The target is a bacterial EfeO-type cupredoxin-like domain-containing protein: MNPRTIAHPAMALLLLTMAACEKSASSSDPGQTTASATENAQVVDITAGADGFRPNLVQATKGQDLTLRFKRNTDGTCAKDVDFPELGIKKDLPLNEAVAIRIPTSEARTIKFQCGMGMYESKVVIQ

The starting antibody Fv, with heavy (HC) and light (LC) chains each numbered sequentially: VH: DVQLKQSGPGLVQPSQSLSITCTVSGFSLTSNVVHWVRQSPGKGLEWLGVILPLDNTKYNAAFISRLTISKDNSKSQVFFKMNSLQANDTGIYYCGRTDYQGYIEYWGQGTSVTVSS VL: DIQMTQTTSSLSASLGDRVTISCRASQDIYNSVNWYQQKPDGTVKLLIYYSKNLFSGVPSRFSGSGSGTDYSLTISNLEQEDIATYFCQQAYDQQLTFGGGTKLEIK

Structure prediction before any mutation:
């Protein structure tokens, strides 16, 4: 019978999108800063590619939770796994699949990571 | 079964080049890594370099100026070429396969090389 | 470069003995050490990877141990076929390095 429903619900949704524009856009940090005033936990995305791990240096804060999220984007790399020899952690990195690894940050130190062949030496610096 | 078979000359004149072919079977060079290692009387075992599936290479810094590793995937062959050999390059040269690990799982039979004076 | 030192270059033992071969790294390598056997004919085989893991097909009389800078390979119940030279190798750094080897002979 009569479908006379609210012809204006879509207009209300448009108003909500205008309010979203007032927030800083879904900001990332082109300056690569490791800390922001709003974070108690840090997630760093790392690409495993033909030139190794990118980024290959991660700055972290002592006591702040840190997760490294690895994603291999090619078969042309030895980084088909990631190895943290000092932590005893070794994980496979399946192609195009994100693998999250939590890094202990209770002590100021440098933590090495590399592919299983000892190549692409990279670091987490906790201070 | 994984095999690495090596061929190449056993006697080399000083200042000449050494060429060794490592022919592999039981695995593909498009998904496996090949290392080269030599054994000399004065220095024992020395890692020389490595070739990865997409032909990218890494070399021991002491050899990088005179060493080239290459391969032909369709022939299952890895080629080792080292220039400007001297008497202290005398030794046994090995190729070895790994599945992306820090250890060499399978070794070739070795190529005995003598650099005559 | 990380230096790997096997201070014992030659070792004699009797059949049935328990033999320990030592290897020391110039820095902490966090169990990133492998062990190889080289037979007198030059044949090389992997025995132990990452300090303690027995490679497929290696007899269980071989074992590895250690931590930090100090590592060892142990052969229990020494057999005639164990006449060989044994090498450690570090995998902590991409520039792979080997110990000088320990030649094992039967008395």
């Amino acid at each position: 019978m009569n479908p006379r429903t609210i012809a204006h619900p879509a207009m209300a949704l448009l108003l909500l999108t205008m309010a979203a524009c007032e927030k800083s856009a879904s900001s990332s940090d082109p300056g690569q800063t490791t800390a922001s005033a709003t974070e108690n936990a840090q997630v760093v995305d790392i690409t495993a590619g033909a030139d190794g791990f990118r980024p290959n240096l991660v700055q972290a804060t002592k006591g702040q939770d840190l997760t490294l999220r690895f994603k291999r984007n090619t078969d042309g790399t030895c980084a088909k796994d990631v190895d943290f020899p000092e932590l005893g952690i070794k994980k496979d990195l399946p192609l195009n699949e994100a693998v999250a690894i939590r890094i202990p940050t209770s002590e100021a130190r440098t933590i090495k990571f590399q592919c299983g062949m000892g190549m692409y030496e990279s670091k987490v610096v906790i201070q | 079964d994984v095999q690495l078979k090596q061929s190449g000359p056993g006697l080399v004149q000083p200042s000449q080049s050494l060429s060794i072919t490592c022919t592999v079977s039981g695995f593909s060079l498009t998904s496996n890594v090949v290392h080269w290692v030599r054994q000399s009387p004065g220095k024992g075992l020395e890692w020389l370099g490595v070739i990865l599936p997409l032909d990218n290479t890494k070399y021991n810094a002491a050899f990088i100026s005179r060493l080239t590793i290459s391969k032909d995937n369709s022939k299952s062959q890895v080629f080792f070429k080292m220039n400007s050999l001297q008497a202290n390059d005398t030794g046994i040269y090995y190729c070895g396969r790994t599945d992306y690990q820090g250890y060499i799982e399978y070794w070739g039979q070795g190529t005995s090389v003598t650099v005559s004076s | 470069d990380i230096q790997m030192t096997q201070t014992t270059s030659s070792l004699s033992a009797s059949l049935g003995d328990r033999v320990t071969i030592s290897c020391r790294a110039s820095q902490d390598i966090y169990n990133s050490v492998n062990w190889y056997q080289q037979k007198p004919d030059g044949t090389v085989k992997l025995l132990i990877y990452y300090s303690k893991n027995l490679f497929s097909g290696v007899p269980s009389r071989f074992s590895g141990s250690g931590s930090g800078t100090d590592y060892s390979l142990t052969i229990s119940n020494l057999e005639q076929e164990d006449i060989a030279t044994y090498f450690c190798q570090q995998a902590y750094d991409q520039q792979l390095t080997f110990g000088g080897g320990t030649k094992l002979e039967i008395k």

All structures here are computed models, and all binding outcomes are predictions rather than measurements.

The first trial combines HC Tyr100His and LC Leu96Pro. Tyr100, in CDR-H3, lies against target Cys78 and Lys80, while Leu96 makes no lasting contact. The pair is predicted to bind more tightly than the start and becomes the working design. His100 keeps both contacts and adds target Asp81, and HC Ser31, Pro53 and Asn56 pick up target Lys80, Gly76 and Tyr120, respectively. Either change could be reseating the loops.

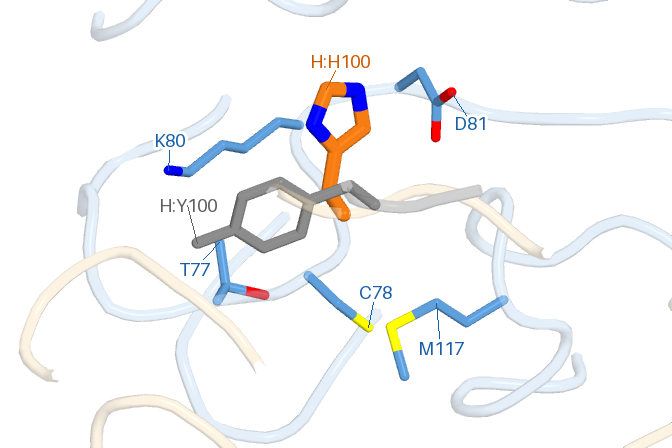
HC Tyr100His near target Cys78, Lys80 and Asp81, with the old side chain gray, the new one orange and target residues blue. In every panel, a dashed line is a polar contact in that particular model; some don't hold up in repeat predictions, and the text doesn't count them.

Next come LC Ser32Arg and LC Asp93Ser. Ser32 only grazes target Pro85, and Asp93 brushes Lys112, Met117 and Gly118. Modelled in complex, the variant seems a stronger binder, and both changes are kept. Arg32 forms a salt bridge with target Asp83 and leans on Pro85, while Ser93 stays peripheral, so the new charge pair is the likelier cause.

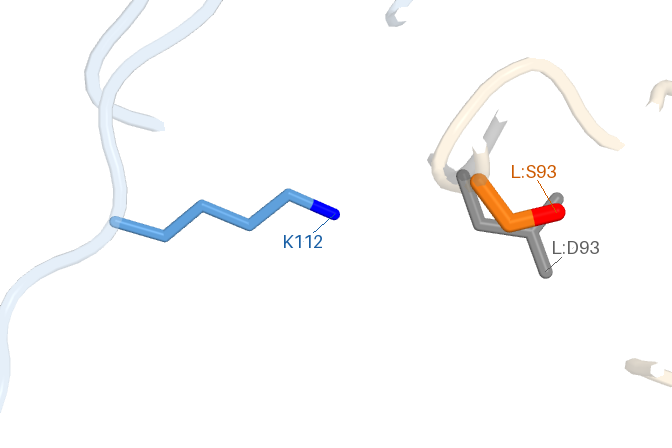
LC Asp93Ser beside target Lys112.

HC Ser31Arg and HC Gly102Leu alter two residues whose backbones hydrogen-bond to the target, at Lys80 and Gly116 respectively. Predicted affinity falls, and the working design stands. Arg31 keeps its bond and adds a salt bridge to target Asp75, but Leu102 trades its bond for contact with Met117. A side chain here may hinder the close approach of the two backbones.

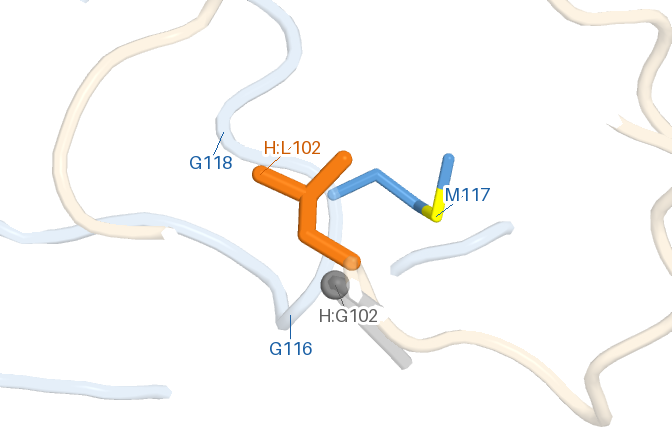
HC Gly102Leu with target Gly116, Met117 and Gly118.

HC Val50Leu is tried with LC Gln94Ser. Val50 skims target Met117 and Met119, and Gln94 hydrogen-bonds to Glu121. The computed verdict is favorable, and both changes join the working design. Ser94 makes a backbone-to-backbone bond with target Gly118 and rests on Met119, while Leu50 only grazes Met117. LC Tyr92 loses its hydrogen bond to target Glu86 but gains a backbone bond to Gln114. The shorter serine plausibly lets CDR-L3 settle against the methionine loop.

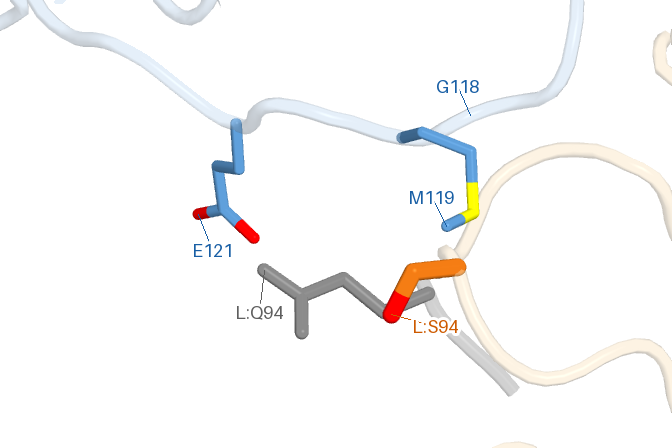
LC Gln94Ser with target Gly118, Met119 and Glu121.

HC Leu54Ile and LC Tyr92Ser follow. Leu54 sits on target Gly76; Tyr92 covers Pro85 and Lys112 while its backbone bonds to Gln114. The binder is predicted to hold the target less firmly, so neither change stays. Ile54 still meets Gly76, but Ser92 retains only the backbone bond, which points to lost packing as the cost.

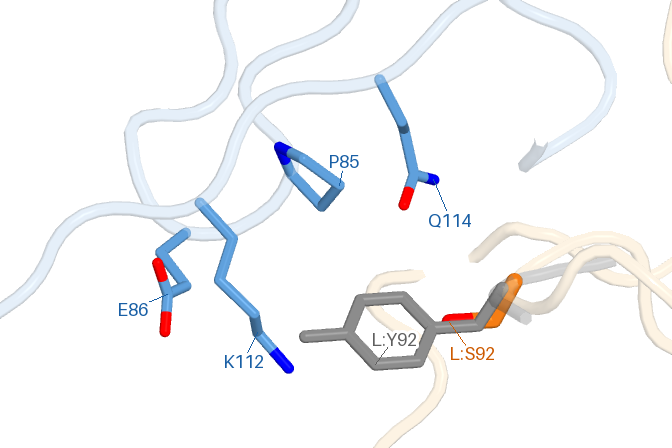
LC Tyr92Ser with target Pro85, Lys112 and Gln114.

Another trial pairs LC Tyr30Ala with LC Tyr92Trp. Both tyrosines touch target Pro85, with Tyr30 also against Glu86 and Tyr92 against Lys112. The prediction flags this pair as probably far looser than the working design, and it is dropped. Trp92 keeps the old contacts and adds Glu86, whereas Ala30 reaches only Pro85. Removing the ring at 30 may be costly, though the bulkier tryptophan could also contribute.

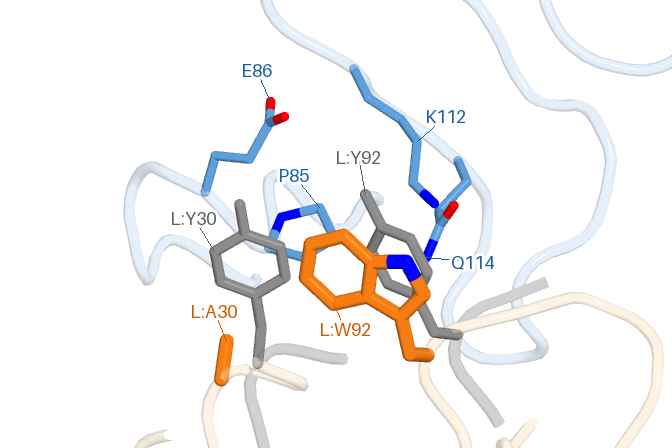
LC Tyr30Ala and LC Tyr92Trp around target Pro85, Glu86 and Lys112.

LC Arg32Tyr and LC Ser93His replace the partner of target Asp83 and a serine that skirts Met117 and Gly118. The modelled variant appears weaker and is set aside. Tyr32 hydrogen-bonds to Asp83 and lies against it and Pro85, but a neutral hydroxyl may be a poor substitute for the charge. His93 has only glancing contact with target Gly118 and Glu121.

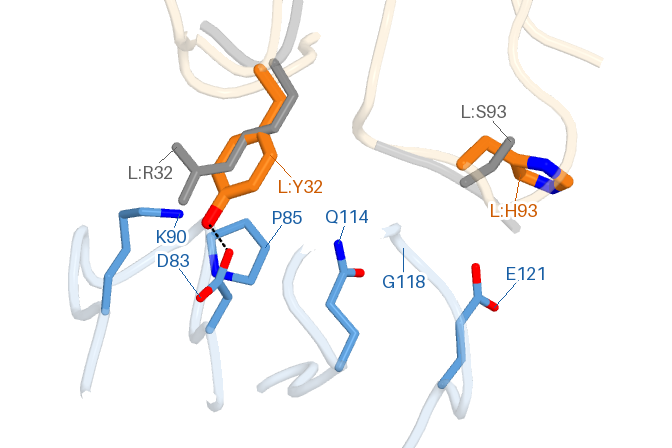
LC Arg32Tyr and LC Ser93His with target Asp83, Pro85, Gly118 and Glu121.

LC Tyr30His comes with LC Tyr50Lys. Tyr30 rests on the target's helical Pro85 and Glu86; Tyr50, in CDR-L2, lies along Lys90 and bonds to the Gly116 backbone. Expected affinity drops, and the pair is discarded. His30 preserves both contacts, but Lys50 loses the tyrosine's interactions and puts a positive charge beside target Lys90, suggesting repulsion.

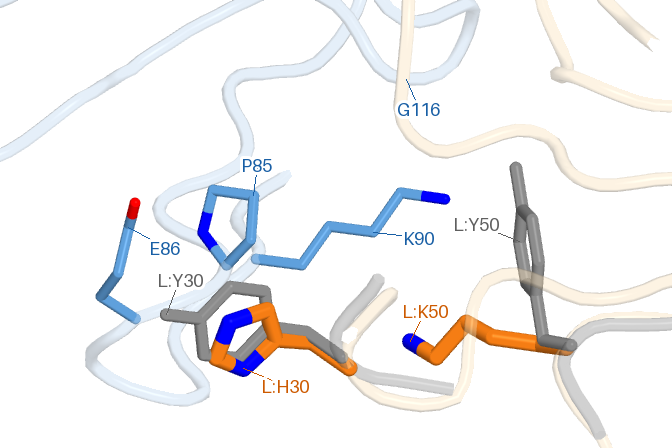
LC Tyr30His and LC Tyr50Lys with target Pro85, Glu86, Lys90 and Gly116.

LC Tyr50Phe and LC Ser93His remove the hydroxyl that bonds to target Gly116 and enlarge the serine near Gly118. The computed call is unfavorable, leaving the working design unchanged. Phe50 still lies along target Lys90 without the hydrogen bond, and His93 brushes Lys112 and Gly118. Histidine at 93 has now appeared in two weaker variants and may be a liability, although its sparse contacts do not show why.

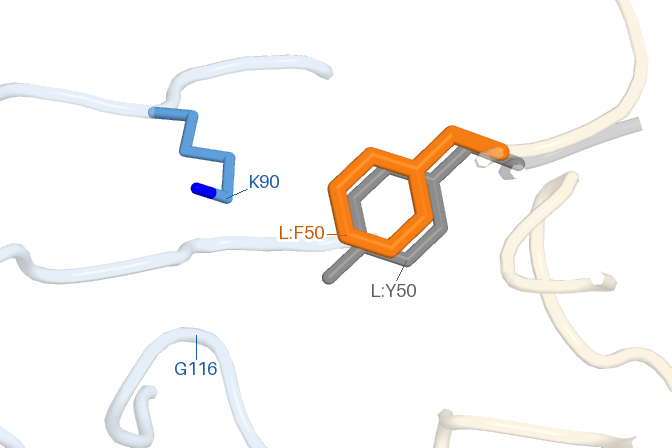
LC Tyr50Phe with target Lys90 and Gly116.

HC His100Tyr, tried with LC Ser93Asn, restores the original residue where histidine touches target Cys78, Lys80 and Asp81; Ser93 has only its marginal contacts. The binder is expected to hold about as firmly, and the changes are not adopted. Tyr100 exchanges Asp81 for Met117, HC Ser31 and Pro53 lose their contacts, and Asn93 remains peripheral. Histidine thus seems dispensable here, which cautions against crediting it alone for the first gain.

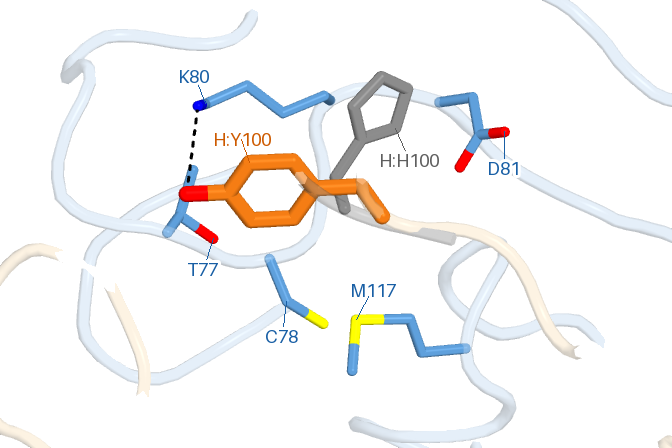
HC His100Tyr with target Cys78, Lys80, Asp81 and Met117.

HC Ser31Thr and HC Gly102Thr revisit the backbone bonds to target Lys80 and Gly116. Binding is predicted to be much looser, and both changes are dropped. Both bonds survive, yet Thr102 presses on target Gly116 and Met117, while LC Tyr92 loses target Lys112 and LC Ser94 loses Met119. As with leucine, bulk at 102 probably disturbs the fit against this loop, though position 31 changes on both occasions.

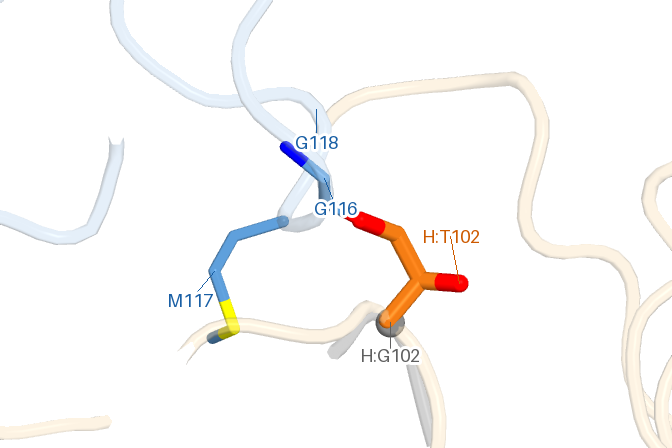
HC Gly102Thr with target Gly116, Met117 and Gly118.

HC Val33Ala and HC Gln101Arg change a valine resting on target Met117 and a glutamine hydrogen-bonded to Lys90. In the model this looks a far weaker binder, and it is not kept. Ala33 scarcely reaches Met117, and Arg101 loses the bond, merely grazing target Asp81, Gly116 and Met117. Both losses could matter: alanine offers less hydrophobic surface, and arginine cannot accept a hydrogen bond from lysine.

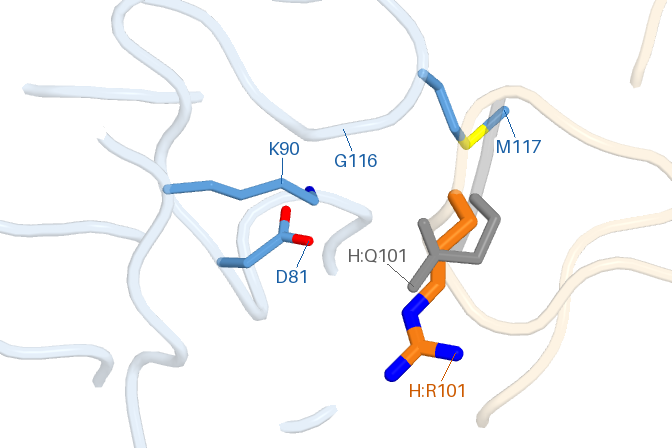
HC Gln101Arg with target Asp81, Lys90, Gly116 and Met117.

HC Leu54Ala and LC Tyr50Thr shrink the leucine on target Gly76 and the tyrosine spanning Lys90 and Gly116. Predicted affinity stays about where it was, as does the working design. Ala54 still touches Gly76, HC Leu52 picks up target Cys78, and Thr50 makes no steady contact. Unless that gain compensates, the Tyr50 hydrogen bond seems to matter little, so its loss alone is unlikely to explain the lysine and phenylalanine results.

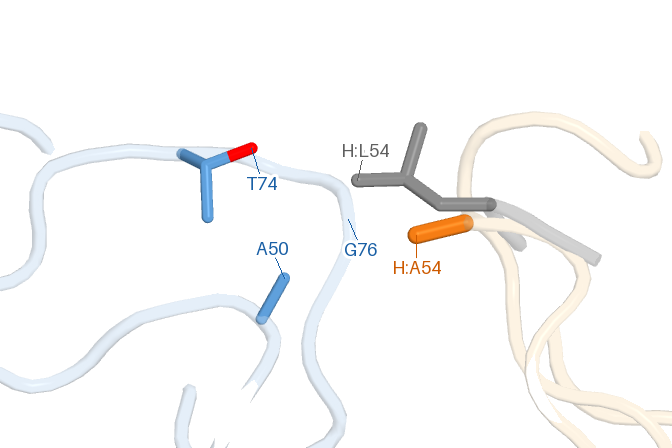
HC Leu54Ala with target Ala50, Thr74 and Gly76.

HC Leu54Val and LC Tyr92Val alter the contact with target Gly76 and the ring over Pro85 and Lys112. The computed effect is neutral, and neither change is carried forward. Val54 touches target Ala50 as well as Gly76; Val92 gives up Lys112 but keeps Pro85 and the backbone bond to Gln114. Set beside the serine result, this suggests that covering Pro85 is the side chain's main job.

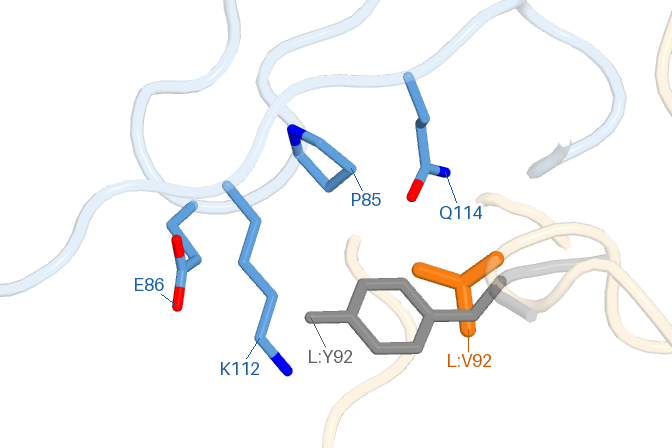
LC Tyr92Val with target Pro85, Lys112 and Gln114.

The best design overall comes from the fourth trial and carries HC Val50Leu and Tyr100His with LC Ser32Arg, Asp93Ser, Gln94Ser and Leu96Pro. It is predicted to bind far better than the start, with moderate confidence in the modelled interface.

Its sequence is: VH: DVQLKQSGPGLVQPSQSLSITCTVSGFSLTSNVVHWVRQSPGKGLEWLGLILPLDNTKYNAAFISRLTISKDNSKSQVFFKMNSLQANDTGIYYCGRTDHQGYIEYWGQGTSVTVSS VL: DIQMTQTTSSLSASLGDRVTISCRASQDIYNRVNWYQQKPDGTVKLLIYYSKNLFSGVPSRFSGSGSGTDYSLTISNLEQEDIATYFCQQAYSSQPTFGGGTKLEIK

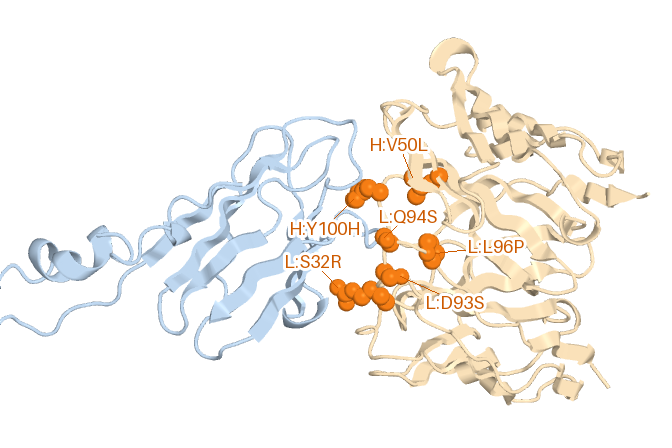
The final complex, with the target pale blue, the binder pale orange and side chains that differ from the start as orange spheres.

Because every change came paired, the lessons for single positions are inferences. The predictions favor a binder that fits closely against the target's Gly116 to Met119 loop, with glycine at HC 102 and a small serine at LC 94 making backbone bonds, and hydrophobic HC Val33 against Met117. They favor arginine at LC 32 for target Asp83, a hydrogen-bond acceptor at HC 101 for Lys90, and cover for Pro85 from LC Tyr30 and a tyrosine or valine at LC 92. HC 54, HC 100 and LC 50 allow some latitude. They disfavor bulk at HC 102, positive charge facing target Lys90, histidine at LC 93, and cutting the side chains over Pro85 or Met117 down to alanine or serine.